# Swapping residues in an antibody against a bacterial cupin

The target was a cupin from Actinomycetota, possibly one domain of a larger protein. Its binding site spanned several beta strands and neighbouring loops, mixing hydrophobic and charged side chains.

Target sequence: MQPFTAFTDLTNEMAIPTDGTLSRVLFRDERIRVVGFAFDVDQELTEHTAASAAVIQVVSGRLRLTLGGESIDLGPTGWVYMAPGLPHSVVAAEPTVMLLTMLPARTETA

Starting antibody Fv: VH: QVQLVQSGAEVKKPGASVKVSCKAFGYTFTDSYIHWVRQAPGQGLEWVGWINIKNNVINYAQKFQGRVTMTRDTSISTAYMELSRLRSDDTAVYYCARQIVGELYLDIWGQGTMVTVSS VL: DIQMTQSPSSVSASVGDRVTIACRASESFNSVFNWYQQRPGKAPQLLIYARSSLYSGVPSRFSGSGSGTDFTLTINSLQPEDFATYYCQQMDPFFVTFGGGTKLEIK

The two are predicted to dock like this:
Amino acid sequence: MQPFTAFTDLTNEMAIPTDGTLSRVLFRDERIRVVGFAFDVDQELTEHTAASAAVIQVVSGRLRLTLGGESIDLGPTGWVYMAPGLPHSVVAAEPTVMLLTMLPARTETA
Amino acid sequence: QVQLVQSGAEVKKPGASVKVSCKAFGYTFTDSYIHWVRQAPGQGLEWVGWINIKNNVINYAQKFQGRVTMTRDTSISTAYMELSRLRSDDTAVYYCARQIVGELYLDIWGQGTMVTVSS
Amino acid sequence: DIQMTQSPSSVSASVGDRVTIACRASESFNSVFNWYQQRPGKAPQLLIYARSSLYSGVPSRFSGSGSGTDFTLTINSLQPEDFATYYCQQMDPFFVTFGGGTKLEIK
């Protein structure tokens, strides 16, 4: 395995589906998981929580995020960290490619 | 009774496409994912991808990116998998399987659909 | 990519025997581990989920155990109907990987 993984143009890795949302695991190891999402306009991830902390970045397009009850708009220069357990939802205001970087909860051996 | 019923066997030539259906009975279809899993003759199980029925979020295994399309029609409780540019090593039984939202297991499986790709 | 190493690939045993099948995953990040039984010509059926929980209707002679990336399926008193292929599975919210399978033959 190479000591690095690179995507020089993430938009080439993610095609936006008509009237749907595509997700794709771009990278994973024991410390992080990176998932690409491609949303058509008005597609959403309804409110939920996750055990992992996560970072959201927009590669192209625009999202409306609800984070713990507060709404923000996020575009390509935006960056969001979400602590584990934070209720959140995502709506695409236009066709959007989003990058989700997940950080595992601390793992203890059984 | 909870079940998944799949469309019948298909015989296709290389280069063609196949679309397999999976109709759900006895539960709230929108509270689930449908996974597609294939098994070549004499071989193990190979995951193709999933579709979240409620929100239409889709995830394909990397091997199938660009050749597979998963859709659903909630009005008739049916999920579909279409595989294009078929080749002989796509010959397999294709299963659909249910994941209840909130769980991480496949508890109900369809009977399987044999897809044969031959010249 | 998650890799699942399942062993042995086949085993022959007699009715009443105790059989153990092992799986190792390359990672365990936010994943659960499940076991499926597939009888010849049939769809797989869920046996054990979340490493050790018996699915509804599964006989108590089946058990699952393990920790971290290592987990096992045990059949404590093999019955004739247990003649099947067994698959381990790692599953997380995005990705699913099956082990290569273990064919259990009754002697």

None of these antibodies was made or assayed, so all structures and binding effects are predictions. H: and L: mark heavy- and light-chain residues, while target residues have no prefix. Numbering runs sequentially along each chain rather than following an antibody scheme.

At the start, CDR-H2 lay along the target from Asp19 to Ser23, and CDR-L1 and CDR-L3 covered the surface around Val25, Arg28 and Arg33. Each mutant was built on, and compared with, the current lead: the best design up to that point.

## L:Asn30Asp

In CDR-L1, L:Asn30 hydrogen-bonded to Ser52. Swapping it for aspartate increased predicted affinity, and the mutant became the current lead. The Ser52 bond persisted, and the backbone of neighbouring L:Phe29 gained a hydrogen bond to Arg33. A negative charge may have suited this arginine-bearing surface.

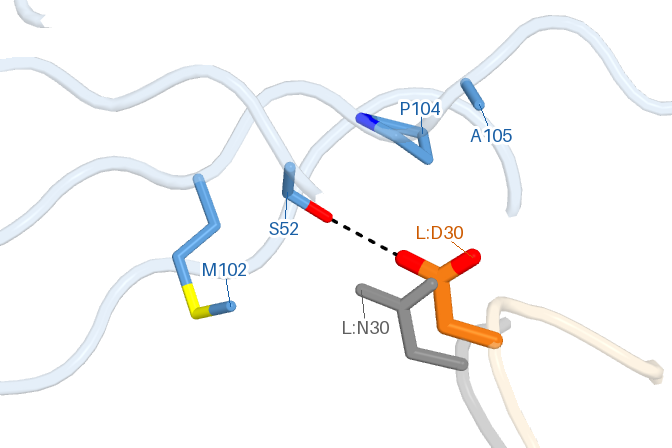
L:Asn30Asp, with the old side chain gray, the new one orange, and target residues Ser52, Met102 and Pro104 blue. Dashes in these pictures mark polar contacts in a single prediction; the text counts only contacts that most of the models share.

## H:Ile58Trp

Tryptophan replaced H:Ile58, whose backbone paired with those of Thr21 and Ser23. The mutant ranked far worse and could not be placed reliably on the target. The bulky ring probably did not fit where CDR-H2 ran so close to the target strand.

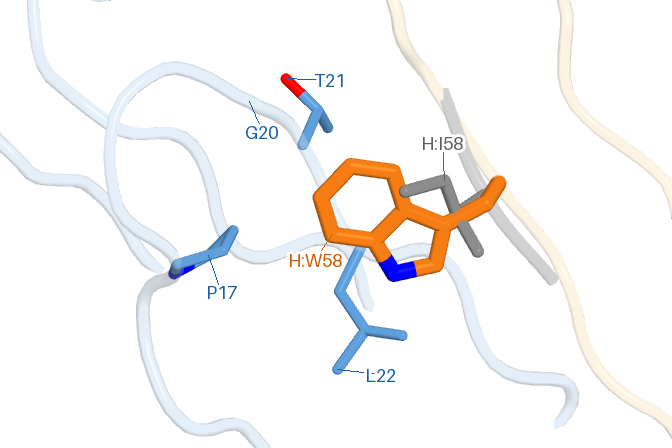
H:Ile58Trp beside Pro17, Gly20, Thr21 and Leu22.

## H:Asn59Gly/L:Pro93Asp

Before this double swap, H:Asn59 in CDR-H2 hydrogen-bonded to Ser23, and L:Pro93 in CDR-L3 grazed Arg33. The pair ranked better, and both swaps were carried forward. Glycine only brushed Ser23 and aspartate made no lasting target contact, although L:Glu27 now rested against Glu30. These contacts did not clearly explain the gain.

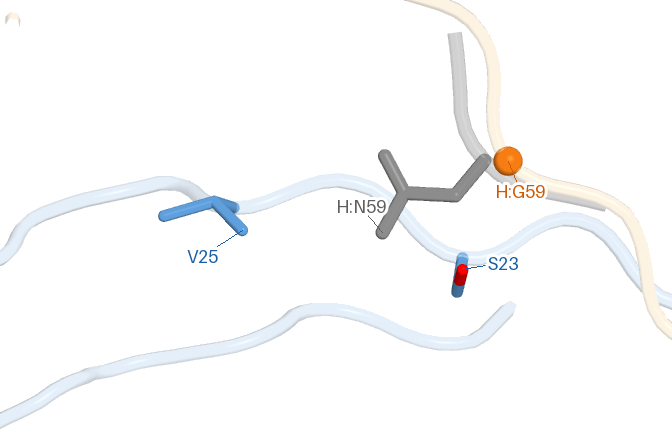
H:Asn59Gly near Ser23 and Val25.

## L:Phe95Met

L:Phe95, in CDR-L3, had only a glancing contact with Arg28 in the current lead. Methionine was predicted to be beneficial and was kept. It settled against Val25, perhaps because a flexible chain fitted this spot more easily than a rigid ring.

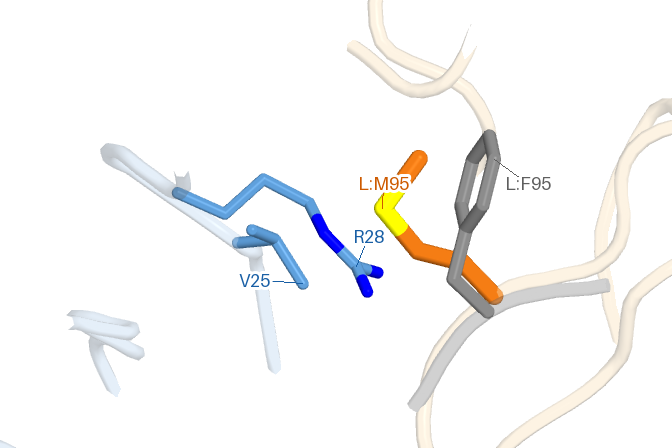
L:Phe95Met with Val25 and Arg28.

## L:Asp92Lys

This swap reversed the charge of L:Asp92, a CDR-L3 residue that formed salt bridges with Arg28 and Arg33. Predicted affinity decreased sharply, and no dependable binding arrangement emerged. Lysine presumably turned attraction to the arginines into repulsion.

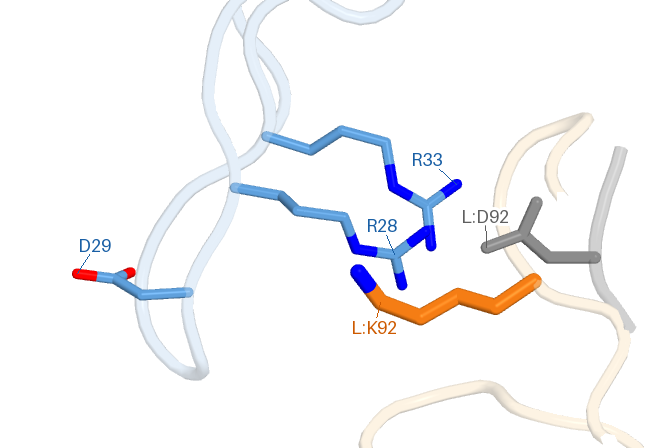
L:Asp92Lys, overlaid on the earlier design's pose, near Arg28, Asp29 and Arg33.

## L:Phe94Asn

Asparagine replaced L:Phe94, whose ring reached from CDR-L3 to lie against Val25, Arg33, Val35, Phe37 and Met102. The swap was predicted to be strongly deleterious, leaving the antibody's position uncertain. A small polar amide was probably a poor cover for this largely hydrophobic patch.

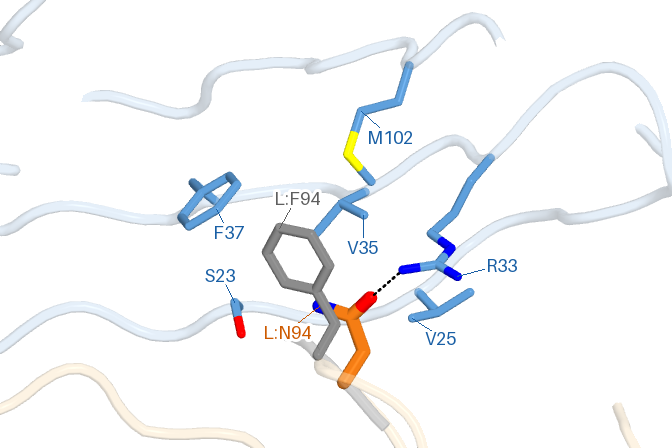
L:Phe94Asn facing Val25, Val35, Phe37 and Met102.

## H:Asn55Thr/L:Phe94Ile

Here isoleucine took the place of the same ring, while threonine replaced H:Asn55, a CDR-H2 residue that skimmed Gln43 and Glu44. Predicted affinity was far lower, with no trustworthy model of the complex. Isoleucine is hydrophobic but may have lacked the ring's reach, though the threonine could also have contributed.

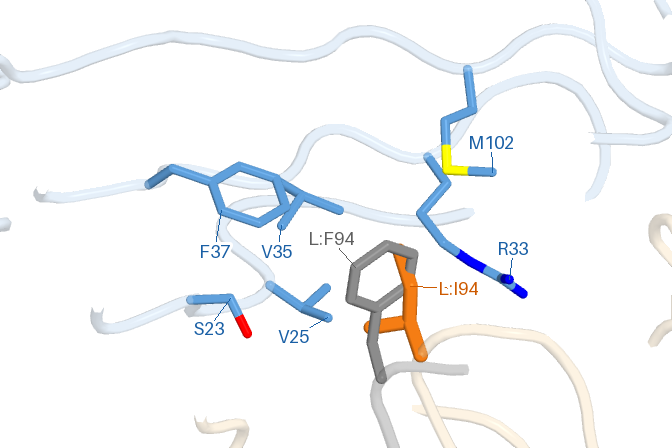
L:Phe94Ile among Val25, Arg33, Val35, Phe37 and Met102.

## H:Trp50Ser/L:Phe94Ile

The same isoleucine swap at the hydrophobic patch was paired with serine in place of H:Trp50, which lightly touched Ser23 from CDR-H2. This mutant ranked far worse and had no well-defined placement. Losing L:Phe94 was the common thread, but removing a large tryptophan might also have unsettled the antibody's own loops.

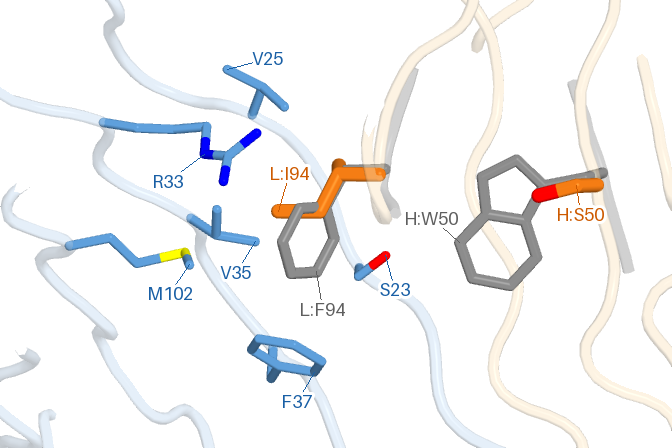
L:Phe94Ile and H:Trp50Ser with Ser23, Val25, Val35 and Phe37.

## H:Gly59Arg/L:Asp30Leu

Arginine replaced H:Gly59, which just reached Ser23, and leucine replaced L:Asp30, the hydrogen-bond partner of Ser52. Together they lowered predicted affinity greatly, and the binding geometry was unresolved. Arginine may have crowded the interface, and leucine's side chain cannot hydrogen-bond, so either could have been responsible.

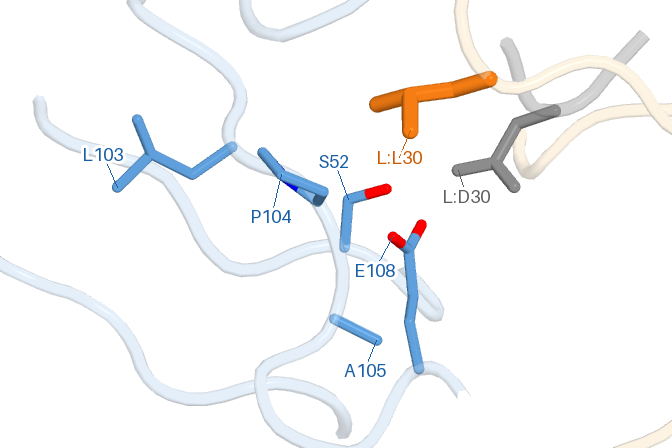
L:Asp30Leu near Ser52, Leu103, Pro104 and Glu108.

## L:Met95Gly

Glycine removed the L:Met95 side chain that leaned on Val25. The swap was predicted to be neutral, so methionine stayed. Glycine had no stable target contact, and packing was lost between L:Glu27 and Asp29 and between L:Asp92 and Arg33. The earlier gain here may therefore have owed more to removing phenylalanine than to touching Val25.

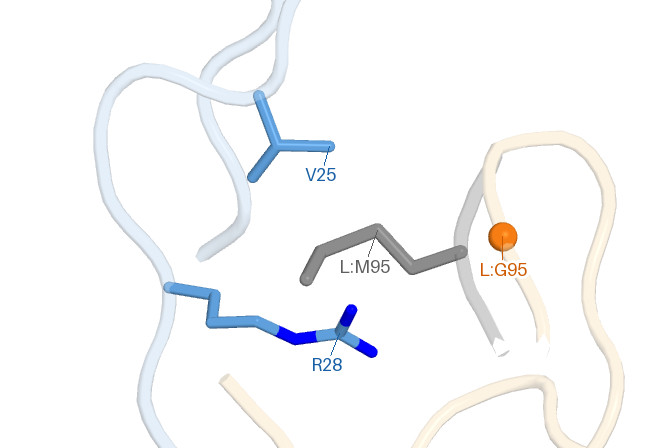
L:Met95Gly beside Val25 and Arg28.

## L:Phe29Leu/L:Phe94Asp

L:Phe29 in CDR-L1 nestled against Ile32, Arg33, Met102, Leu103 and Pro104. It became leucine, while L:Phe94 on the adjoining patch became aspartate. The mutant ranked far worse, without a convincing bound structure. Burying a charge among hydrophobic residues was probably costly, and leucine's share could not be separated out.

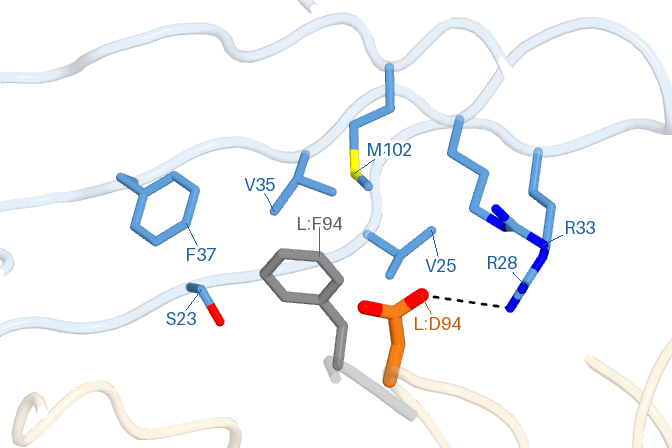
L:Phe94Asp with Val25, Arg28, Val35, Phe37 and Met102.

## H:Gly59Asn

This swap restored the starting asparagine at H:Gly59, which had minimal contact with Ser23. Predicted affinity was essentially unchanged, and glycine was retained. Asparagine hydrogen-bonded to the side chain and backbone of Ser23, but L:Glu27 and L:Phe29 lost some contacts. The tie hinted that L:Pro93Asp had driven the earlier paired gain.

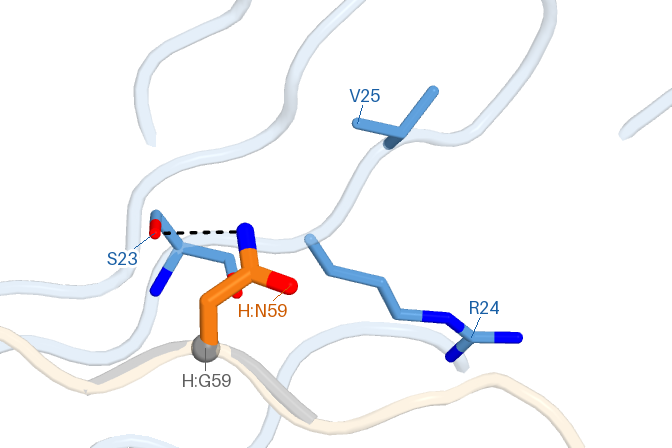
H:Gly59Asn alongside Ser23, Arg24 and Val25.

## H:Val57Ala

H:Val57 sat against Thr21 in the middle of the CDR-H2 contact. Trimming it to alanine decreased predicted affinity steeply. Alanine hardly reached Thr21, and hydrogen bonds disappeared between H:Asn56 and Thr21, H:Ile58 and Ser23, and L:Glu27 and Glu30, although H:Ile58 kept its backbone pairing. Valine seemed to brace the loop against the target strand.

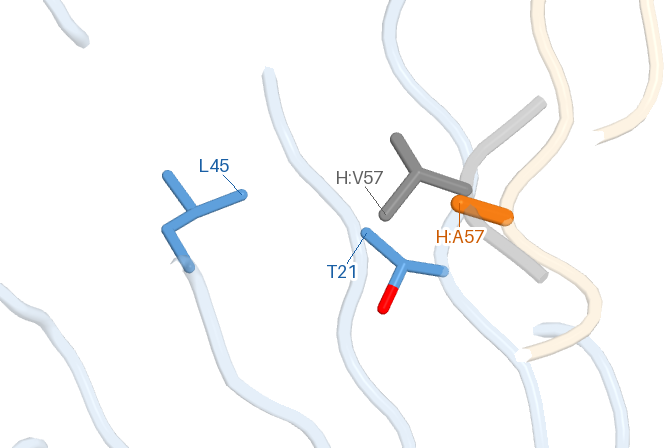
H:Val57Ala near Thr21 and Leu45.

## H:Asn56Gln

Glutamine lengthened H:Asn56, which lay against Gly20 and hydrogen-bonded to the backbones of Asp19 and Thr21. The mutant ranked worse. Only faint contacts with Asp19 and Thr21 remained, and new ones from H:Ile58 to Leu22 and H:Gln62 to Arg24 did not compensate. The extra methylene probably pushed the amide out of position.

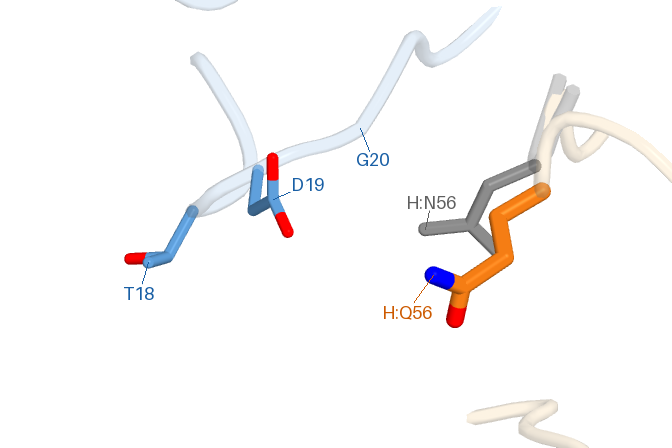
H:Asn56Gln beside Thr18, Asp19 and Gly20.

## H:Ile58Thr

Threonine replaced H:Ile58 in the backbone pairing with Thr21 and Ser23. It ranked about level with the current lead and was not adopted. The pairing survived and a hydrogen bond to the Thr21 backbone was added, while L:Glu27 lost contacts with Asp29 and Glu30. Being beta-branched like isoleucine, threonine likely preserved the extended backbone shape.

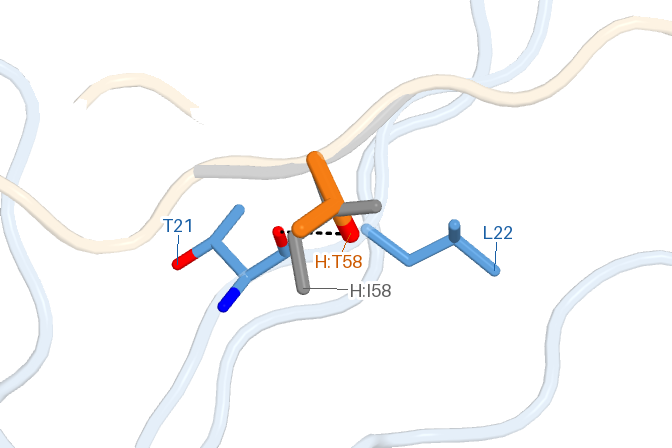
H:Ile58Thr with Thr21 and Leu22.

## L:Phe29Met/L:Phe94Val

Methionine and valine replaced the light-chain rings that shared Arg33 and Met102 as neighbours. Predicted affinity was much lower, and the complex could not be modelled with confidence. Both replacements were hydrophobic, which suggested that size or aromatic shape mattered at one or both positions.

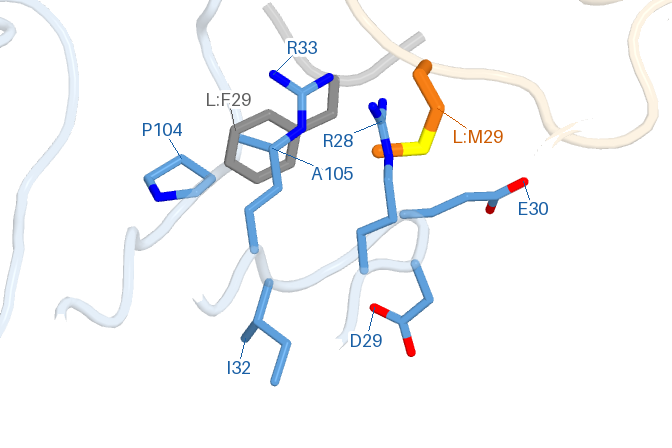
L:Phe29Met near Ile32, Arg33 and Pro104.

## H:Val57Phe/H:Gly59Asn

H:Val57, resting on Thr21, became phenylalanine, and H:Gly59, at the edge of Ser23, became asparagine. The combination was predicted to be highly deleterious. Yet the ring reached Thr21, Ser23, Phe37 and Leu45, and asparagine bonded to Ser23. Because H:Gly59Asn alone had been neutral, phenylalanine was the likely cause. Its bulk may have distorted the loop, as H:Ile58 lost a backbone hydrogen bond to Ser23.

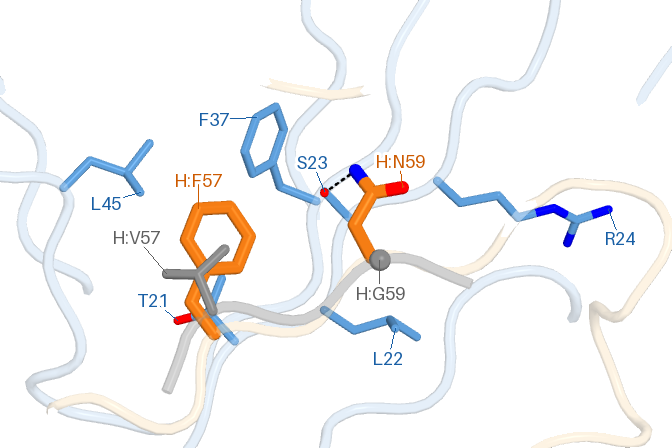
H:Val57Phe and H:Gly59Asn with Thr21, Ser23, Phe37 and Leu45.

## H:Asn55Asp/H:Ile58Val

Aspartate replaced H:Asn55, which only grazed Gln43 and Glu44, and valine replaced H:Ile58 opposite Thr21 and Ser23. Predicted affinity was far higher, and this mutant became the current lead. H:Asp55 fitted against Leu45 and Thr46, hydrogen-bonding to the latter's side chain and backbone. H:Lys54 also met Thr46, although H:Asn56 lost its Gly20 contact. H:Val58 kept the backbone pairing and lay against Leu22. The new foothold at Thr46 was a plausible explanation, but neither swap was tried alone.

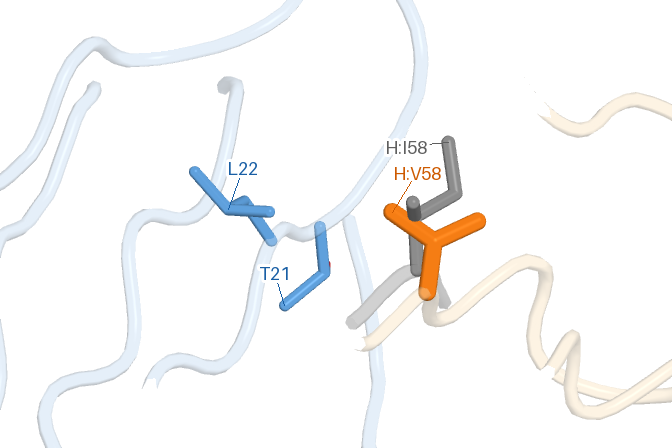
H:Ile58Val next to Thr21 and Leu22.

## The resulting design

That mutant was the best overall and ranked far better than the start, with a confidently predicted interface. It carried H:Asn55Asp/H:Ile58Val/H:Asn59Gly and L:Asn30Asp/L:Pro93Asp/L:Phe95Met.

Final antibody Fv: VH: QVQLVQSGAEVKKPGASVKVSCKAFGYTFTDSYIHWVRQAPGQGLEWVGWINIKDNVVGYAQKFQGRVTMTRDTSISTAYMELSRLRSDDTAVYYCARQIVGELYLDIWGQGTMVTVSS VL: DIQMTQSPSSVSASVGDRVTIACRASESFDSVFNWYQQRPGKAPQLLIYARSSLYSGVPSRFSGSGSGTDFTLTINSLQPEDFATYYCQQMDDFMVTFGGGTKLEIK

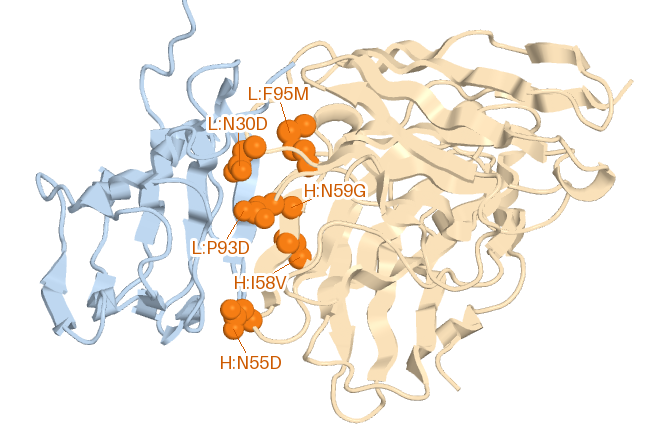
The whole final complex, with the target pale blue, the antibody pale orange and side chains that differ from the start as orange spheres.

## What this target wants from a binder

On the light chain, the predictions favor an aromatic ring at L:Phe94, covering Val25, Val35, Phe37 and Met102, and an acid at L:Asp92 to engage Arg28 and Arg33. They also favor aspartate at L:30, beside Ser52. L:Phe29 looks worth keeping for its broad contact, though it was only changed together with L:Phe94.

On the heavy chain, they favor a CDR-H2 backbone paired with Thr21 and Ser23. That pairing appears to suit a short amide at H:Asn56, a medium-sized side chain at H:Val57 and a compact beta-branched residue at H:58. The best model adds H:Asp55 bonding to Thr46, in combination with H:Val58. There is more latitude at H:59, which accepted glycine or asparagine, and L:95, which accepted methionine or glycine.

The predictions argue against a positive charge facing the arginines, any of the tested replacements for L:Phe94, shrinking H:Val57, lengthening H:Asn56, or putting large rings at H:57 or H:58. Along that strand, a close fit appears to matter more than extra contacts.